The target is a bacterial DUF4160 domain-containing protein.

Target sequence: MVTVHRAAGFRFIIYVDDHAPAHIHAVGPGEAKIDISGAAPRLVWAHGLTRADVRRVMAIVVEQQAMLLSRWRDIHG

Starting nanobody, numbered sequentially along the chain: EVQLVESGGGLVQPGGSLTLSCAASGFTFSDNSMAWYRQAPGKKRELVAGIDYFGDTKYMDSVKGRFTISRDNAKNSVYLQMNSLRAEDTAVYYCAAFIADDPRFDYWGQGTLVTVSS

This is the structural model for those sequences.
């Protein structure tokens, strides 16, 4: 796994052995998976996070989507 | 109306197997992620296994190699095959749906009881 961003008590992670459409994992008090392959990020699932945590994570991913996609391409080609 | 109906729970001996099923309706099943959670008395609810709309799966560590989640988009159903059951697997098992385009987002079934006892 590669931590590509840290914000608001979350680590944003790309797994090197993952081949699904571009996505990110946000890990903190719980975990979320976010699809970043489309025009806007789409929440895939979340576990162990409050609704406020999910909103915060999604806001960060929306703001950082281009950078996260760039990191995805660096790792997966 | 979103509905999730679990079935397949029951009493089983340690080492036994069960298959849980969850029939879903009221949303586009193939576009959304599904999961199984469980809750034992006096414990918090925990994720057991998930299968997302990409087809990727996730398992809690204690069930890896024993449990398999699968989905059948044609039948709007998600399954949990549970093998090599242990007393610690005793819990109410809940089907969950994560509907990204819905303001509520997560929906839950009423649960099915699994009891592993000799």
């Amino acid at each position: 796994m590669v931590t590509v961003h840290r914000a608001a008590g979350f680590r944003f992670i790309i797994y090197v052995d993952d081949h699904a459409p571009a996505h990110i994992h946000a890990v903190g008090p719980g975990e979320a998976k976010i699809d970043i392959s489309g025009a806007a990020p789409r929440l895939v699932w979340a576990h162990g996070l409050t609704r406020a945590d999910v909103r915060r994570v999604m806001a960060i991913v929306v703001e950082q989507q281009a950078m996260l996609l760039s990191r995805w391409r660096d790792i997966h080609g | 109306e979103v509905q999730l109906v679990e079935s397949g729970g029951g009493l089983v001996q340690p080492g036994g197997s069960l298959t849980l099923s969850c029939a879903a309706s009221g949303f586009t099943f193939s576009d959304n992620s599904m999961a199984w959670y469980r809750q034992a008395p006096g414990k918090k609810r925990e994720l057991v296994a998930g299968i997302d709309y990409f087809g990727d799966t996730k398992y809690m560590d204690s069930v890896k190699g024993r449990f398999t989640i699968s989905r059948d988009n044609a039948k709007n159903s998600v399954y949990l095959q549970m093998n090599s059951l242990r007393a610690e697997d005793t819990a109410v098992y809940y089907c969950a749906a994560f509907i990204a385009d819905d303001p509520r987002f997560d929906y839950w079934g009423q649960g099915t009881l699994v009891t592993v006892s000799s």

All structures and binding outcomes here come from computed models of the complex, not from measurements.

Q: Does the swap A100E in the nanobody weaken predicted binding?

A: Yes, it does. In CDR3, A100 rests against target R42, but with glutamate the complex cannot be modelled confidently. An acid might seem a natural partner for arginine, yet the longer side chain may not fit here. The starting design remains the template, the best design so far, on which each variant is built.

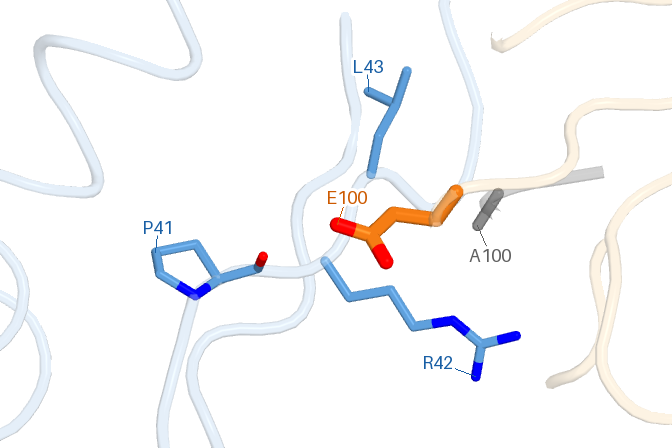
A100E beside target P41, R42 and L43, with the old side chain gray, the new one orange and target residues blue. In every panel, a dashed line is a polar contact in that particular model; the text goes by what most predictions agree on, which may be fewer bonds.

Q: So if I introduce F54R, does modelled binding go down?

A: Yes, it drops sharply. The CDR2 ring of F54 lies against target P21, H23, K33 and D35, whereas the arginine variant has no reliable placement. A flexible, positive side chain probably covers this patch poorly and may be repelled by target K33.

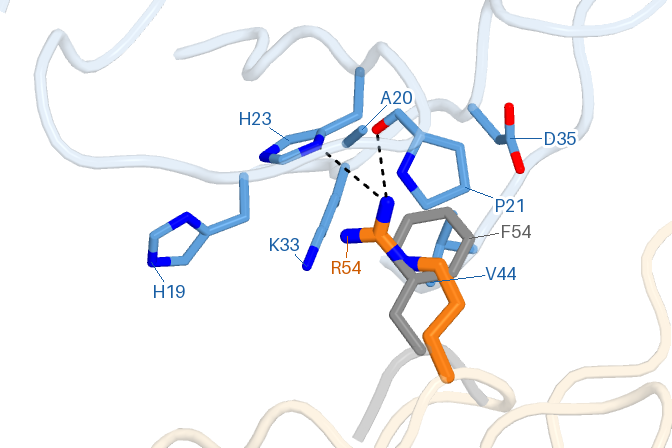
F54R among target P21, H23, K33 and D35.

Q: Tell me whether S33D is predicted to leave the nanobody binding better or worse than the template.

A: Far worse. In CDR1, S33 hydrogen-bonds to the backbone of target V44, on a strand. With aspartate, no convincing complex emerges, perhaps because a charge is costly to bury where a small hydroxyl fits.

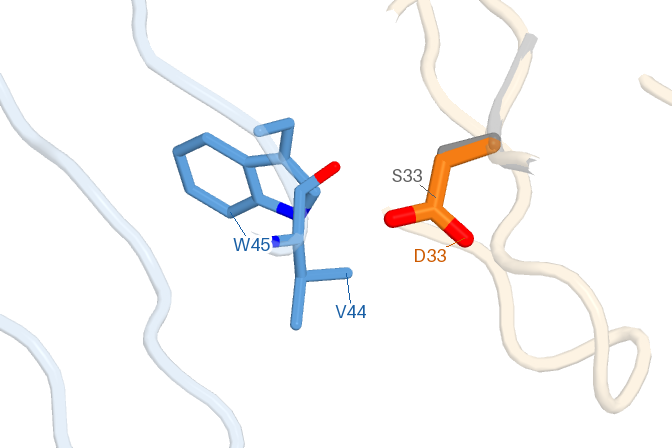
S33D near target V44 and W45, with the variant laid onto the template's pose.

Q: What's the predicted binding outcome of D106E?

A: No meaningful shift. D106 in CDR3 forms a salt bridge with target R51, while the longer glutamate only grazes target A46. Binder K58 and F98 gain contact with target H47, which may offset the loss, or the bridge may simply be worth little. The swap is not kept.

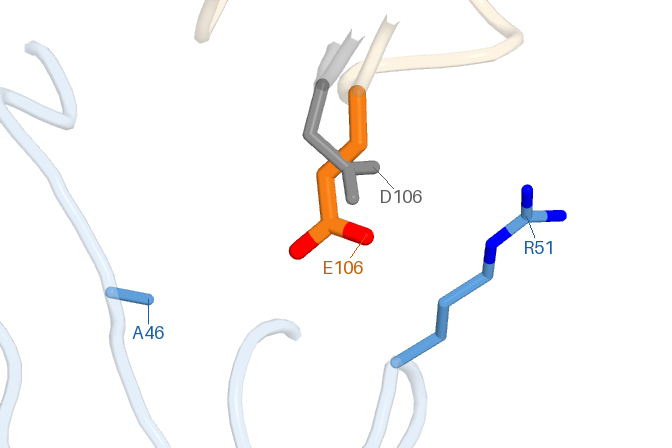
D106E with target A46 and R51.

Q: Is the effect of Y53D on computed affinity positive, negative, or null?

A: Negative. Y53 in CDR2 hydrogen-bonds to target D35 and R42 and leans on R42 and V44. The variant's position on the target is uncertain. Losing the ring and bringing an acid toward target D35 could both contribute.

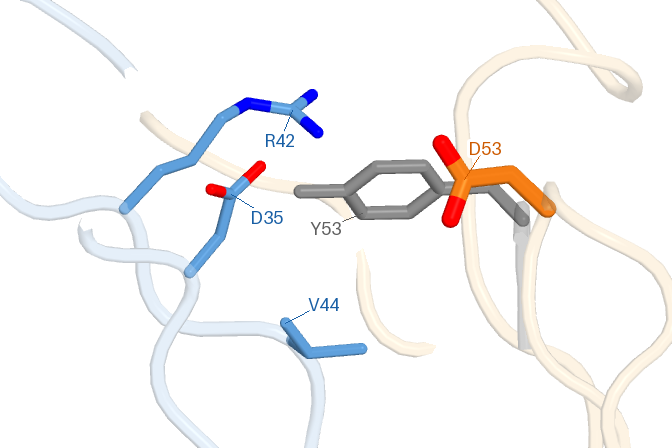
Y53D superimposed on the template's pose, beside target D35, R42 and V44.

Q: Would D52I be expected to tighten or loosen the grip on the target?

A: Loosen it, considerably. D52 in CDR2 makes a salt bridge with target K33 and touches V44. Isoleucine yields no dependable model of the complex, which suggests that hydrophobic bulk cannot stand in for the charge pair.

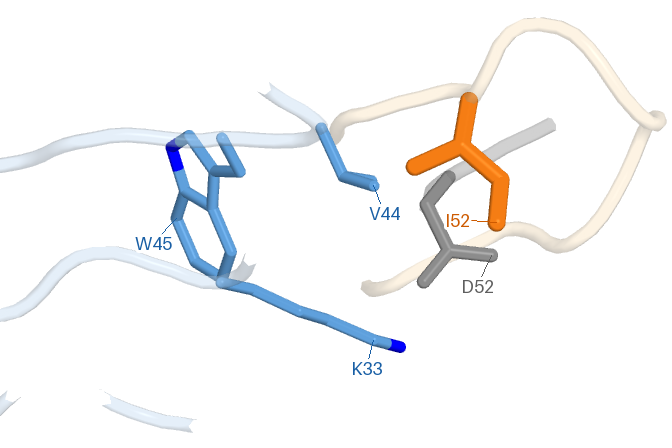
D52I next to target K33, V44 and W45.

Q: Does P103L weaken binding in the model?

A: No, binding looks unaffected. The CDR3 proline only brushes target R51, while leucine reaches V54 on the same helix. Binder R104 meanwhile trades its backbone hydrogen bond to target R51 for packing against it. These changes may cancel, and the template keeps proline.

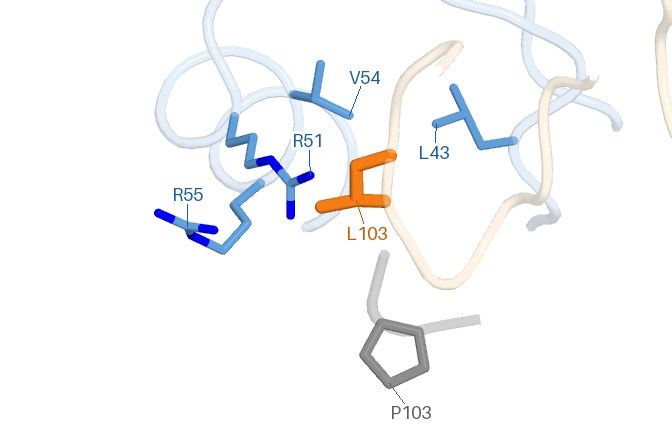
P103L near target R51, V54 and R55, with the old binder laid onto the new pose.

Q: So if I introduce F98D, does predicted binding go down?

A: Yes, it drops steeply. F98 in CDR3 sits against target W45, and the aspartate variant cannot be placed with confidence. A short, charged group is probably a poor partner for the largely nonpolar face of a tryptophan.

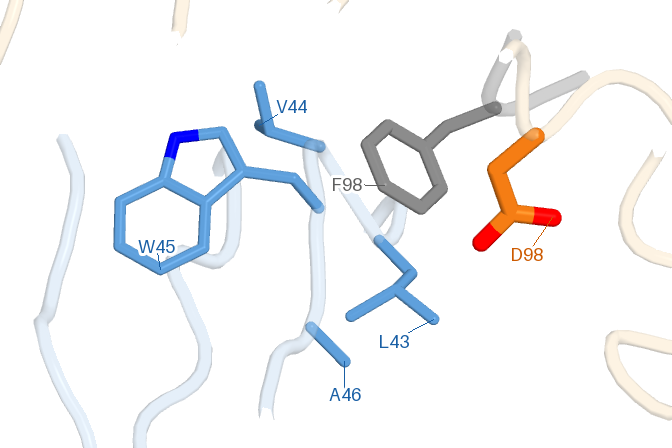
F98D overlaid on the template's pose, with target L43, W45 and A46.

Q: Tell me whether S33G leaves modelled binding better or worse than the template's.

A: Worse. Glycine lacks the hydroxyl that bonds to the backbone of target V44, and the way the proteins meet becomes uncertain. Small size alone seems insufficient here, and glycine may also make CDR1 more flexible.

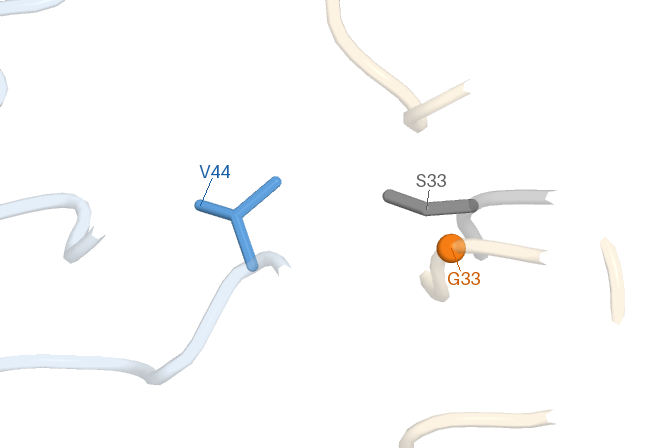
S33G beside target V44.

Q: What's the computed binding outcome of F54W?

A: A large improvement. Tryptophan keeps the contacts that phenylalanine makes with target P21, H23, K33 and D35, and also reaches V44. Its broader ring plausibly covers more of this patch, where a target loop meets the strands. The F54W variant becomes the template.

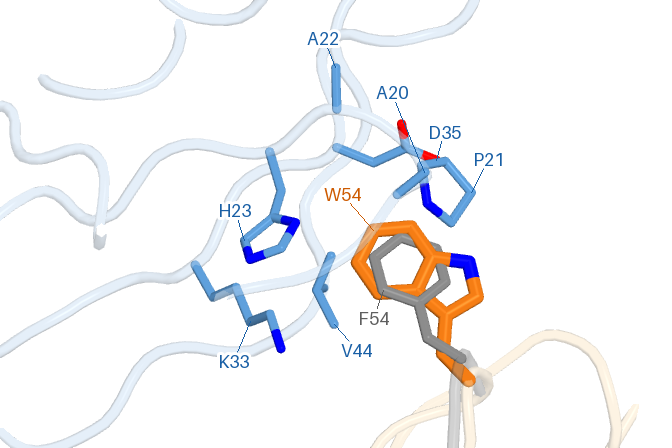
F54W among target P21, H23, K33, D35 and V44.

Q: Is the effect of W54K on predicted affinity positive, negative, or null?

A: Strongly negative. The ring spanning target P21, H23, K33, D35 and V44 is gone, and no trustworthy arrangement is found. As with arginine, a possible charge pair with target D35 appears to be no substitute for a flat aromatic surface.

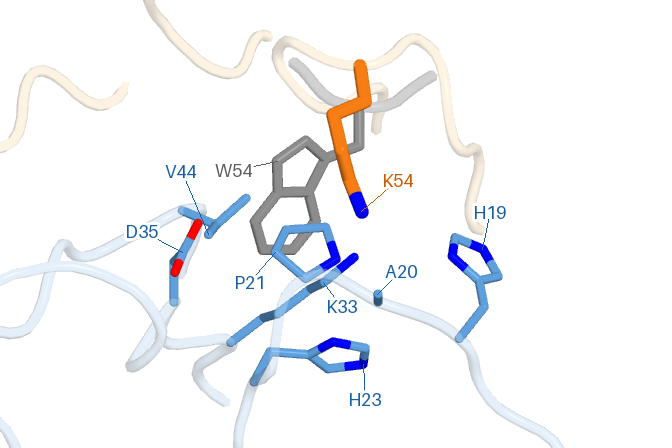
W54K with target P21, H23, K33, D35 and V44.

Q: Would R104N tighten or loosen the modelled grip on the target?

A: Neither, likely. R104 in CDR3 makes a backbone hydrogen bond to target R51, with the two positive charges close together. Asparagine keeps the bond, removes the like charge and rests against R51. The repulsion apparently costs little, and the template keeps arginine.

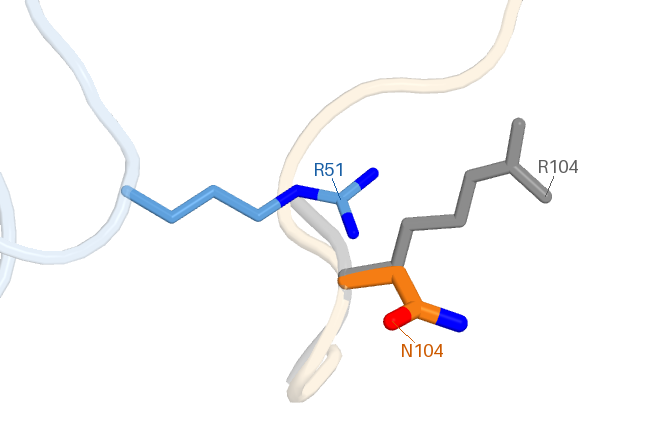
R104N beside target R51.

Q: Does R104Y weaken predicted binding?

A: No, it looks unaffected. Tyrosine lies against target R51, without the backbone hydrogen bond or the like charge. Even that bond seems replaceable, which points to a tolerant position. The template is unchanged.

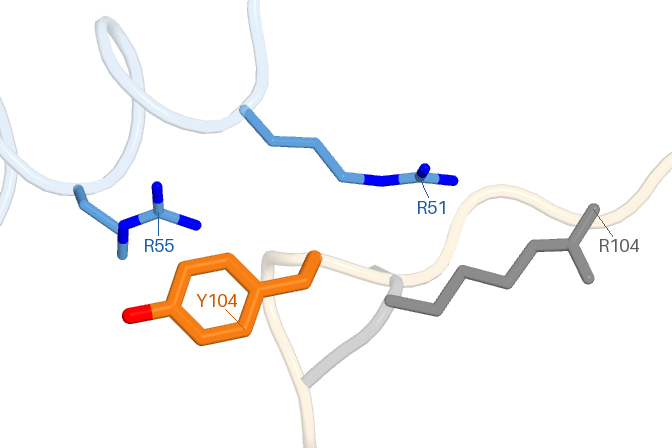
R104Y near target R51 and R55.

Q: So if I introduce W54S, does computed binding go down?

A: Yes, it falls a long way. Serine makes no lasting contact with the patch that tryptophan covers, and binder Y53 loses its hydrogen bond to target R42. A new contact between binder F105 and target W45 does not compensate. Since serine is neutral, the missing ring is the likeliest common cause of the losses at position 54.

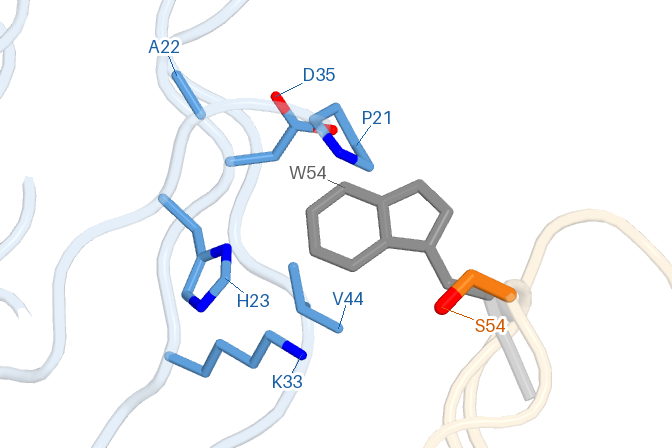
W54S among target P21, H23, K33, D35 and V44.

Q: Tell me whether S33G, now alongside W54, leaves predicted binding better or worse than the template's.

A: Far worse. Glycine only skims target V44, where serine hydrogen-bonds to the backbone. Binder N32 also loses its hydrogen bond to target R42, although framework L47 gains contact with target W45. The serine hydroxyl seems to matter with either ring at position 54.

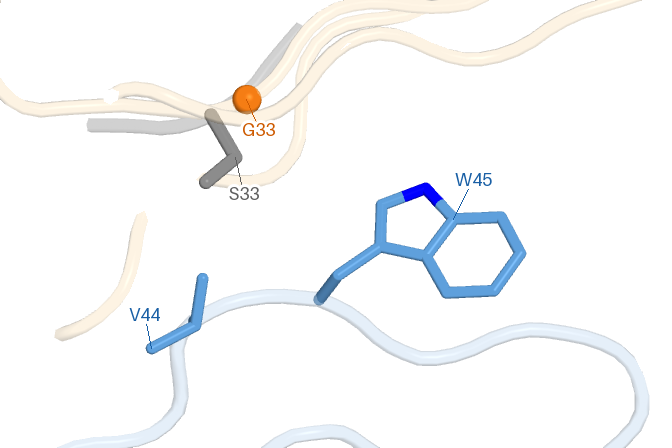
S33G with target V44 and W45.

Q: What's the modelled binding outcome of D106F?

A: An improvement. The salt bridge to target R51 gives way to a backbone hydrogen bond and packing against that same arginine. Binder F98 gains contact with target A46, and binder F105 with target R55 and M58. Farther off, binder N32 loses its hydrogen bond to target R42, and binder D56 is no longer near the like charge of target D18. The ring may help seat CDR3 against the target helix. D106F joins F54W in the template.

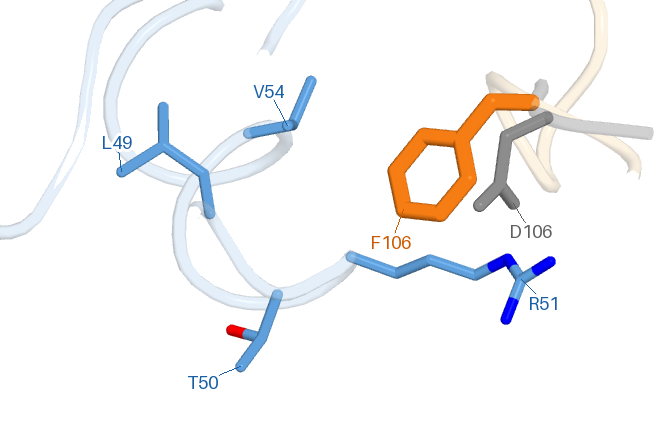
D106F near target L49, R51 and V54.

Q: With F106 in place, is the effect of R104N on expected affinity positive, negative, or null?

A: Null. Arginine and asparagine both rest against target R51 and make the backbone hydrogen bond to it. Removing the like charge again makes no clear difference, so R104 stays.

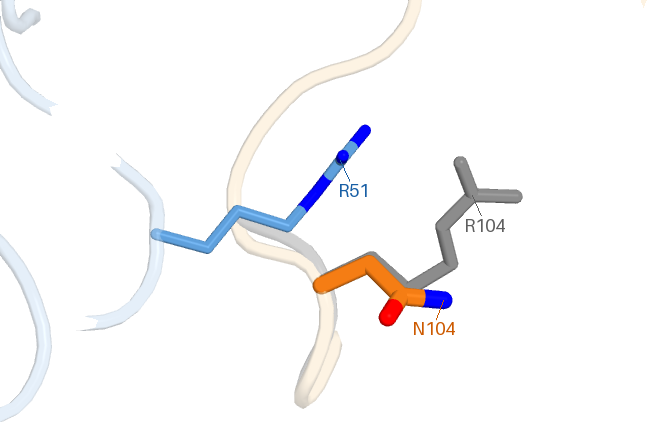
R104N next to target R51.

Q: Would F105Y tighten or loosen the predicted grip on the target?

A: Probably neither. At this CDR3 position, either ring contacts target L43, V54, R55 and M58. The added hydroxyl seems to be accommodated without finding a useful partner, and the template keeps phenylalanine.

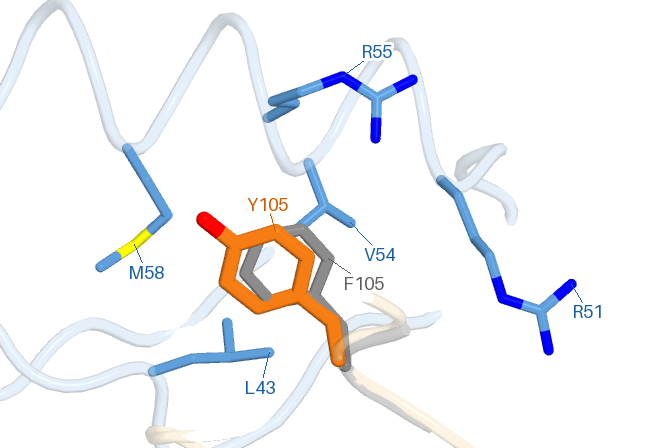
F105Y among target L43, V54, R55 and M58.

Q: Does F98L weaken computed binding?

A: No, it strengthens it. Phenylalanine touches target W45, A46 and H47, while leucine touches L43, W45 and A46. Binder A35 and L47 gain contact with target W45, and binder N32 regains its hydrogen bond to target R42. In exchange, binder Y53 loses its hydrogen bond to target D35, and binder R104 and F105 stop packing against target R51 and M58, respectively. A smaller side chain that is still nonpolar, unlike aspartate, may let the nanobody settle more closely around target W45. The swap is kept.

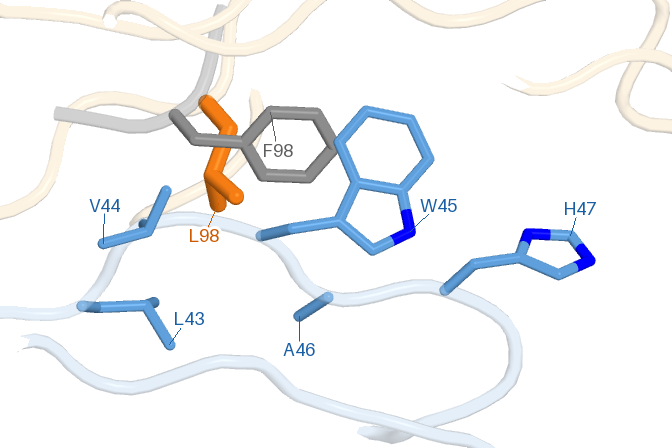
F98L along target L43, W45, A46 and H47.

The best design overall is F54W + F98L + D106F. Its interface is modelled with confidence, and it is predicted to bind far better than the starting nanobody.

Final sequence: EVQLVESGGGLVQPGGSLTLSCAASGFTFSDNSMAWYRQAPGKKRELVAGIDYWGDTKYMDSVKGRFTISRDNAKNSVYLQMNSLRAEDTAVYYCAALIADDPRFFYWGQGTLVTVSS

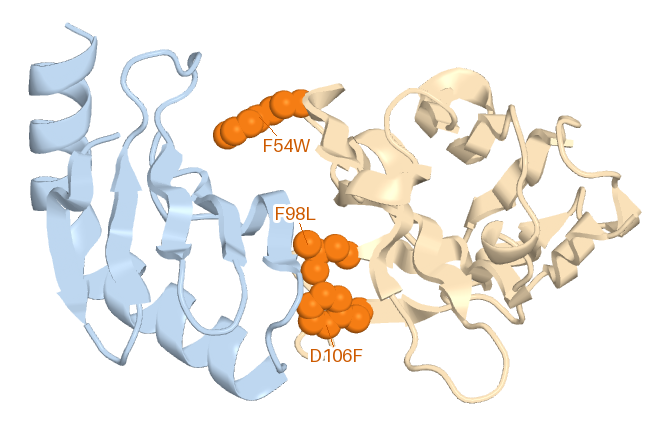
The whole final complex, with the target pale blue, the binder pale orange and the side chains of F54W + F98L + D106F as orange spheres.

Against this target, the predictions favor a broad aromatic ring at binder position 54, covering target P21, H23, K33, D35 and V44. Tryptophan is the best of the residues tried. Around it, they favor keeping specific polar partners: serine at 33 for the backbone of target V44, aspartate at 52 for target K33, and tyrosine at 53 for target R42. The final model also has salt bridges from binder D56, K58 and D101 to target K33, E31 and R42, respectively, though no variant tests them.

In CDR3, the predictions favor nonpolar packing. Leucine suits position 98, against target L43, W45 and A46, and alanine does better than glutamate at 100. Phenylalanine and tyrosine serve equally at 105, against the target helix. At 106, phenylalanine is preferred to a salt-bridging aspartate, and it lies against target A46 and V54 in the final model. Positions 103 and 104 tolerate the swaps tried without gaining from them.

The changes to avoid, by these predictions, are replacing the ring at 54 with a small or positive side chain, removing the hydroxyl at 33, making 52 hydrophobic, and placing an acid at 33, 53, 98 or 100, even where a target arginine lies close by.